A phenylalanine sits amid acidic side chains on the helical surface of this target, a hemerythrin from Eubacteriales. The binder is a nanobody, numbered sequentially along its chain. All structures and binding effects here come from computer models, not measurements.

Target: MKWDDSLYTGNSKIDNQHKELIKRIGQVLIACRERKGAEIVNETLDFLGDYVVEHFSDEEKLQKQYNYPDYKNHKKLHEKFVADFTELRNRFNSDGSTLTVITKLNRVLVQWLMKHIKVEDKKIAAHIKAQVQ

Starting binder, the first parent sequence: EVQLVESGGGLVQAGGSLRLSCAASGFTLSTYRNYWYRQAPGKEREWVAAISPDGFTFYADSVKGRFTISRDNSKNTVYLQMNSLKPEDTAVYYCNVLRSVYGRTIERYWGQGTQVTVSS

Here is the predicted structure of the unmutated complex.
């Protein structure tokens, strides 16, 4: 999992935070692939989870500051992800790195979050840029 | 009650070393993820290093290989050993602790910070 220039939103704070998210997602995937043990995977997930919650909170503050019209829906997407991430974290604690858990991890961390960054967060950055103009 | 007190900051020449300490009272550090953050003037606060309850460590790319986080559970203290210091490391350094309940962040406490100044 690596940064790709198509992920730039044009807002440096958002882009820097997205780069850190991608690094932490990569750390989780590596820990799972190398079978580094449940404790390491769980702590790496918690390390990622700490940052996800802070990132979503920062984005929501920016949305409120700039009166982003789709704030309520965007916040619901964040809340859904946090719920899914929490369930994933608890499943790792009980089940370890089963095929089912790894498949869900890929859907929650890689596919959903990357799509969210690529689509939804670019809308926030575009809105902010239009307001500053 | 709950308190985090950073110490060990100061003025040092580039290439030098400092060891920061964060002493905790009112709770047990090892039940929390312990973080060091820093904030330079006019910049956003940024994450530097973390140590998990089980002792696993994580580092920001900008400090990896130069800084080492560690914890002494008998002294309820977390440390940041900073080597090969650069002027861009100049900042107020904050210790921070985080505890999750049901897999979500419930408790987060910040220290007051300690100034590190690296002269060229």
């Amino acid at each position: 999992m690596k940064w790709d220039d198509s992920l730039y939103t044009g807002n440096s704070k958002i882009d820097n935070q997205h780069k850190e998210l991608i690094k932490r997602i990569g750390q989780v995937l590596i820990a799972c692939r190398e079978r580094k043990g449940a404790e390491i995977v769980n702590e790496t997930l918690d390390f990622l989870g700490d940052y996800v919650v802070e990132h979503f909170s920062d984005e929501e503050k920016l949305q409120k500051q700039y009166n982003y019209p789709d704030y309520k829906n965007h916040k619901k997407l964040h809340e859904k992800f946090v719920a899914d991430f929490t369930e994933l974290r608890n499943r790792f604690n009980s089940d370890g790195s089963t095929l089912t858990v790894i498949t869900k991890l890929n859907r929650v961390l890689v596919q959903w979050l990357m799509k969210h960054i690529k689509v939804e967060d670019k809308k926030i950055a575009a809105h902010i840029k239009a307001q500053v103009q | 009650e709950v308190q985090l007190v950073e110490s060990g900051g100061g003025l040092v020449q580039a290439g030098g070393s400092l060891r920061l300490s964060c002493a905790a009272s009112g709770f047990t550090l090892s039940t929390y993820r312990n973080y060091w953050y820093r904030q330079a003037p006019g910049k956003e606060r940024e994450w530097v290093a973390a140590i998990s309850p089980d002792g696993f460590t994580f580092y920001a790319d900008s400090v990896k290989g130069r800084f080492t986080i560690s914890r002494d559970n008998s002294k309820n203290t977390v440390y940041l050993q900073m080597n090969s210091l650069k002027p861009e490391d100049t900042a107020v350094y904050y210790c921070n602790v985080l505890r999750s309940v049901y897999g979500r962040t419930i408790e987060r406490y910040w220290g007051q910070g300690t100034q590190v100044t690296v002269s060229s």

## Position 35

Problem: Predict the consequence of Y to T at position 35 for target engagement.

Solution: Probably much weaker engagement. In CDR1, Y35 rests against target F47 and hydrogen bonds to target D50. Threonine is likely too short for either job, and the design has no reliable pose.

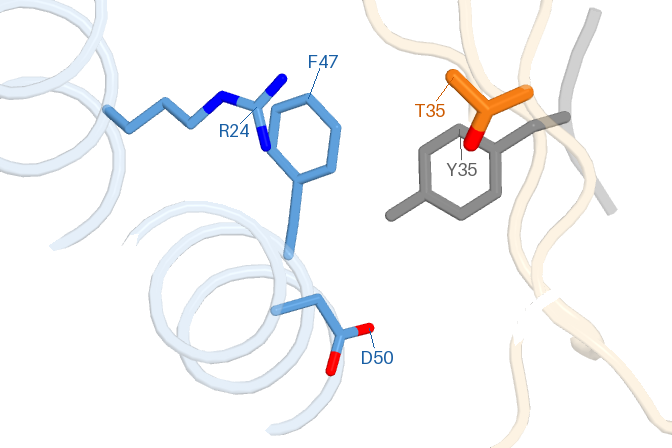
Y to T at position 35 near target R24, F47 and D50, with the old side chain gray, the new orange and the target's residues blue. Here and below, any dashes link polar atoms that lie close in one sampled model; some don't hold up in repeat predictions, and the text doesn't count them.

## Position 101

Problem: Is V to E at position 101 predicted to make a stronger binder than the parent sequence?

Solution: No, the two are predicted to be about equivalent. Neither side chain at this CDR3 position keeps steady contact with the target.

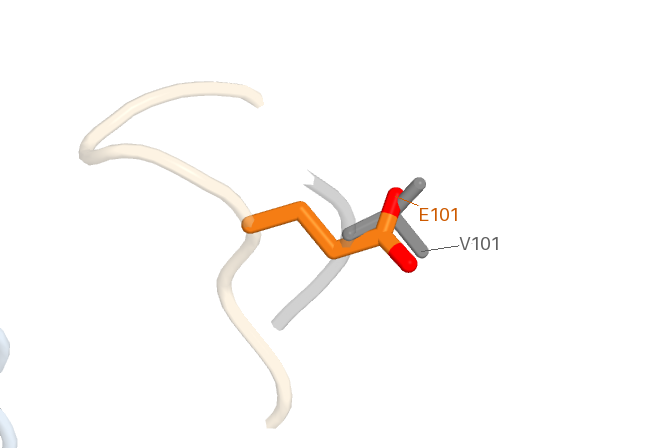
V to E at position 101, with no target residue close enough to draw.

## Position 58

Problem: Could F to P at position 58 give a tighter hold in the model?

Solution: No, the predicted hold is looser. F58 in CDR2 lies against target F47. Proline removes that aromatic surface and may distort the backbone, and the pose becomes uncertain.

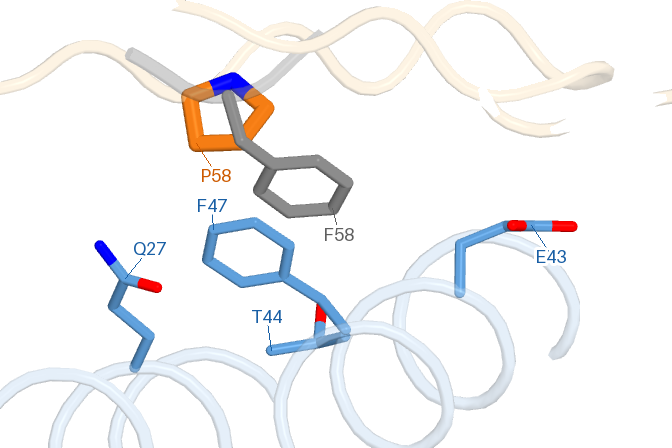
F to P at position 58 near target Q27, E43, T44 and F47.

## Positions 35, 52 and 54

Problem: Evaluate Y to S at position 35, S to E at 52 and D to E at 54 together.

Solution: The design probably underperforms the parent sequence by far. It loses the Y35 ring and adds negative charge to CDR2, where S52 touches target E43 and D54 already faces target E39 and E43. No dependable pose emerges, and the effects cannot be separated.

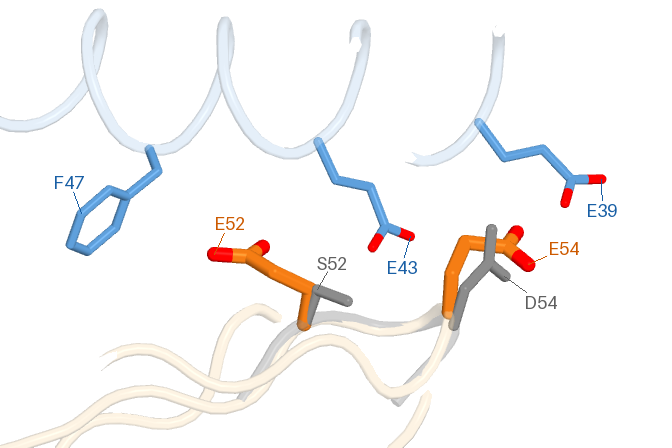
S to E at 52 and D to E at 54, laid onto the parent's pose near target E39, E43 and F47.

## Position 105

Problem: Would T to Y at position 105 be expected to raise or lower binding?

Solution: Neither; predicted binding stays about the same. T105 in CDR3 has no steady contact, while tyrosine meets target V53 and hydrogen bonds to the backbone of target D50. Why these contacts bring no gain is unclear.

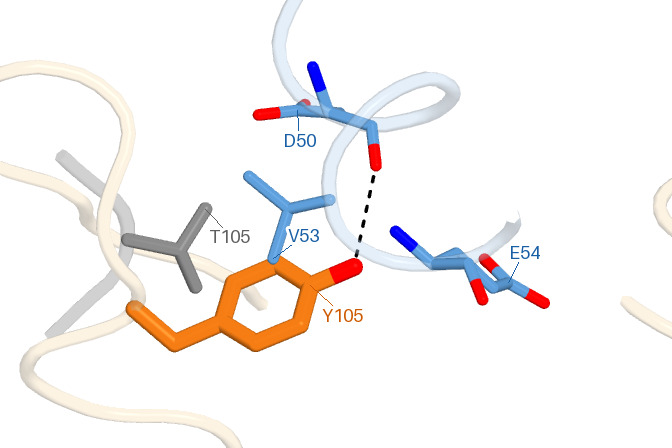
T to Y at position 105 near target D50, V53 and E54.

## Position 35 again

Problem: What happens to predicted binding with Y to N at position 35?

Solution: Binding probably deteriorates. Asparagine can hydrogen bond, but presumably cannot span target F47 and D50 as tyrosine does. The model finds no trustworthy pose.

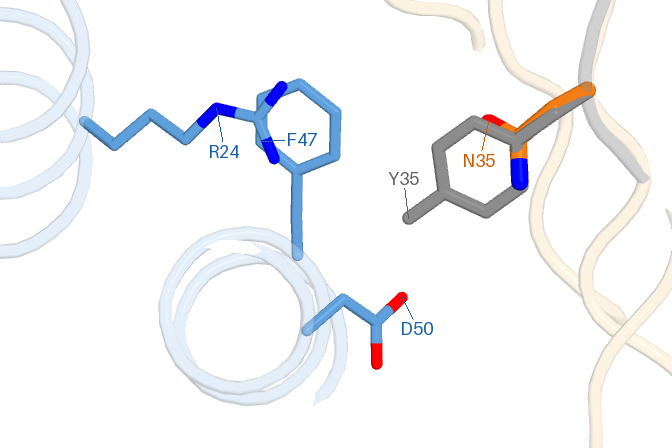
Y to N at position 35, laid onto the parent's pose near target R24, F47 and D50.

## Position 56

Problem: Predict the consequence of F to L at position 56.

Solution: Probably stronger engagement. The binder's F56, in CDR2, touches target E39, I40 and E43, whereas leucine touches only E43. Fewer contacts do not explain the gain, though a smaller side chain may let the loop settle. This design becomes the parent sequence.

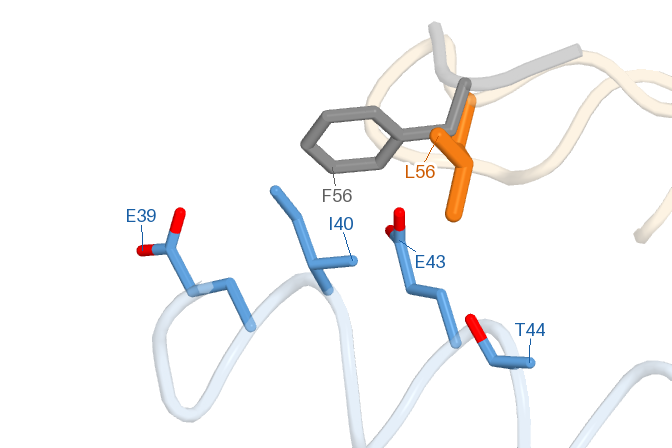
F to L at position 56 near target E39, I40, E43 and T44.

## Positions 35, 52 and 54 again

Problem: Are Y to G at position 35, S to Y at 52 and D to F at 54 expected to make a stronger binder?

Solution: No, a roughly equivalent one is predicted. G35 gives up target F47 and D50, but Y52 reaches both, along with E43 and D46, perhaps standing in for the lost tyrosine. F54 lies against target E39 and E43 without a repelling charge. Elsewhere, binder W47 and A50 each lose a contact. The parent sequence stays.

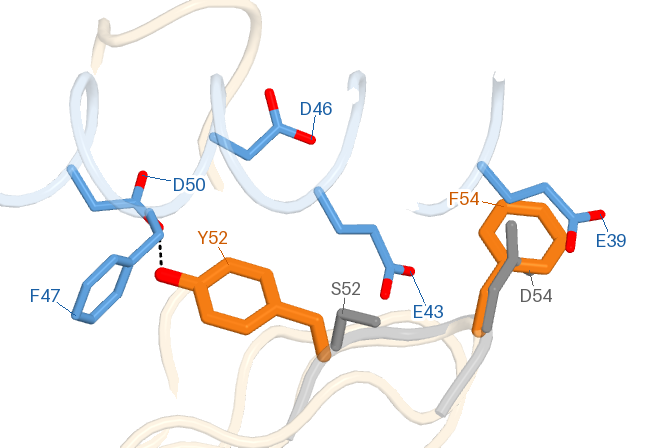
S to Y at 52 and D to F at 54 near target E39, E43, D46, F47 and D50.

## Position 54

Problem: Could D to R at position 54 tighten the modelled hold?

Solution: Yes, a tighter hold is predicted. Arginine keeps the backbone hydrogen bond to target E43 and lies against both E39 and E43. Replacing a negative charge with a positive one beside these acids plausibly explains the gain. Framework E44 also meets target K13. The change joins L56 in the parent sequence.

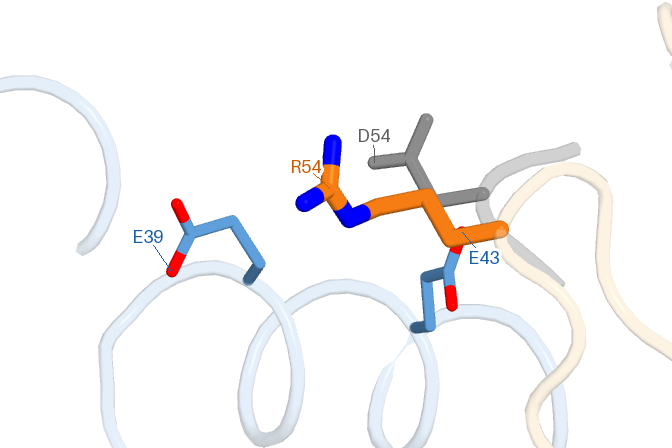
D to R at position 54 near target E39 and E43.

## Positions 58, 102 and 104

Problem: Evaluate F to V at position 58, Y to R at 102 and R to Y at 104 together.

Solution: The design probably falls far below the parent sequence. V58 keeps target F47 but loses T44. In CDR3, R102 gives up the tyrosine's contacts with target T86, R89 and N90. Y104 reaches target F56, E60 and V82, where arginine only grazed V53. The losses may outweigh this, but no change is isolated.

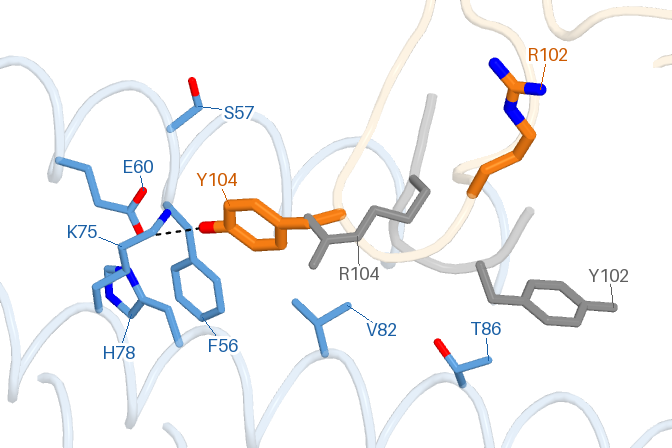
Y to R at 102 and R to Y at 104, with target residues including F56, E60, V82 and T86.

## Position 33

Problem: Would R to K at position 33 be expected to raise or lower binding?

Solution: It is predicted to lower it. R33 in CDR1 forms salt bridges with target D46 and D50, while lysine keeps only D50. Arginine's broader charged group seems to suit this acidic patch better.

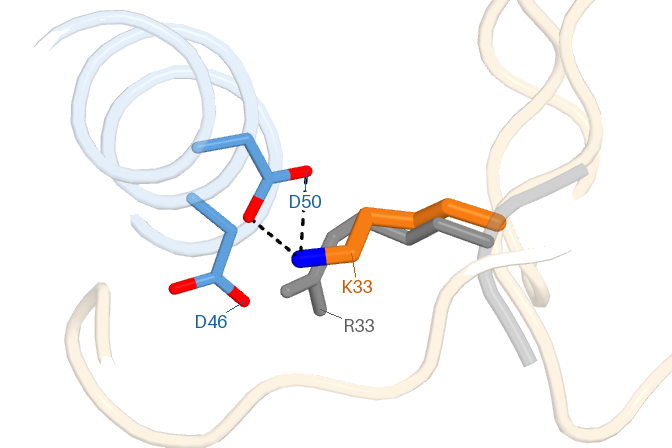
R to K at position 33 near target D46 and D50.

## Positions 33, 100 and 108

Problem: What happens to predicted binding with R to K at position 33, S to H at 100 and R to Y at 108?

Solution: Binding probably deteriorates sharply. K33 again misses target D46, and H100 loses serine's hydrogen bond to target D50. Either residue at 108 only brushes target E54. The drop exceeds that with K33 alone, suggesting a further cost from one or both CDR3 changes.

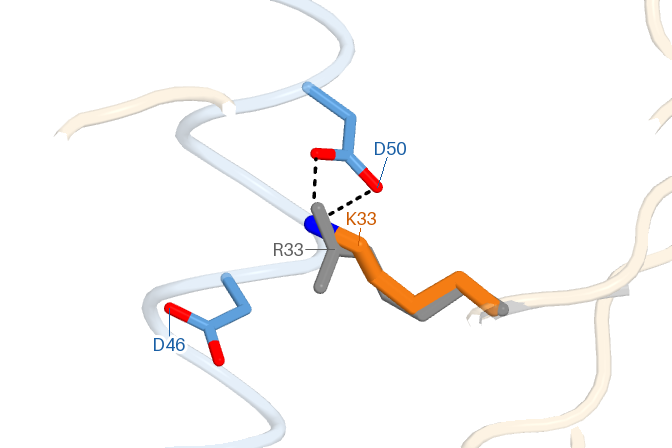
R to K at position 33 in the combined design, near target D46 and D50.

## Position 105 again

Problem: Predict the consequence of T to L at position 105.

Solution: Probably no real change in engagement. Both side chains merely skim target V53, so added hydrophobicity has little to act on.

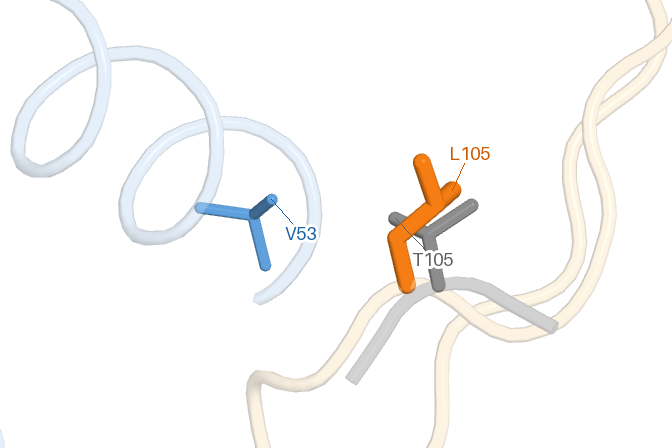
T to L at position 105 near target V53.

## Positions 58, 59 and 104

Problem: Are F to Y at position 58, Y to F at 59 and R to Y at 104 expected to make a stronger binder?

Solution: No, a far weaker one is predicted. Y58 keeps target F47 but loses T44, and position 59 makes no steady contact either way. Y104 reaches target F56, H78 and E79, while binder E44, S52 and Y102 lose contacts. Both designs with Y104 fare badly, perhaps through a shifted CDR3, but both also change position 58.

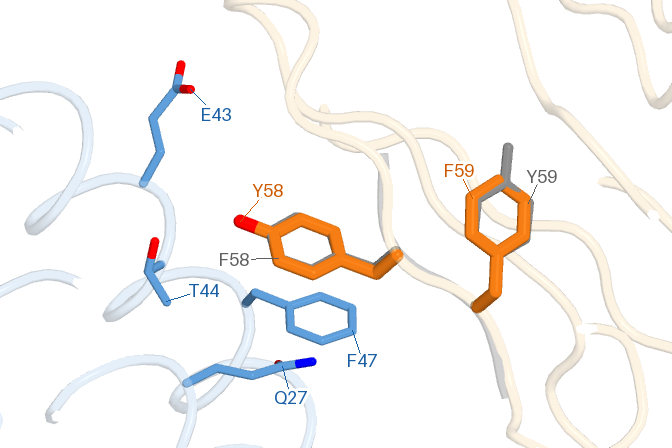
F to Y at 58 and Y to F at 59 near target Q27, E43, T44 and F47.

## Positions 35, 58 and 103

Problem: Could Y to L at position 35, F to W at 58 and G to W at 103 tighten the modelled hold?

Solution: Yes, the predicted hold is tighter. G103 in CDR3 hardly meets the target, but tryptophan spreads across target D46, G49, V53, F85 and R89 and hydrogen bonds to T86. W58 covers target E43 and F47. L35 has no steady contact, and R33 trades target D46 for F47. The new aromatic surface may offset these losses, though no change earns credit alone. All three carry forward.

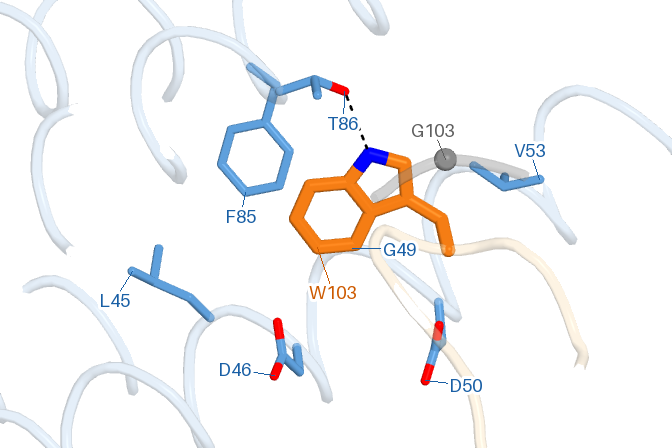
G to W at position 103, with target residues including D46, G49, V53, F85 and T86.

## What the target wants

This last design is the best overall. It carries L35, R54, L56, W58 and W103, and is predicted to bind far better than the start, with a confidently modelled interface.

Final binder: EVQLVESGGGLVQAGGSLRLSCAASGFTLSTYRNLWYRQAPGKEREWVAAISPRGLTWYADSVKGRFTISRDNSKNTVYLQMNSLKPEDTAVYYCNVLRSVYWRTIERYWGQGTQVTVSS

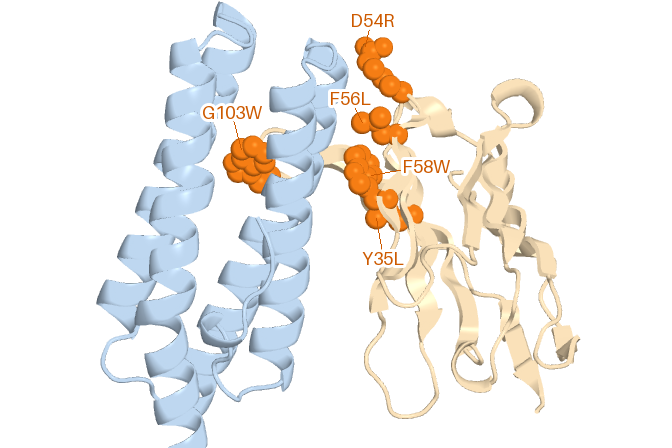
The final complex, with the target pale blue, the binder pale orange and the changed side chains as orange spheres.

The predictions favor aromatic cover for target F47, supplied by binder W47 and W58, and large CDR3 rings, Y102 and W103, on the helix bearing target T86 and R89. They favor arginine at binder positions 33 and 54, facing target D50 and the E39 and E43 pair, and leucine over phenylalanine at 56. Binder S52 and S100 add hydrogen bonds, while E44, D61 and R108 form salt bridges with target K13, K23 and E54.

They argue against acids facing target E39 and E43, lysine at binder position 33, proline at 58, and removing Y35 without adding aromatic surface elsewhere. The changes tried at 101 and 105 make little predicted difference.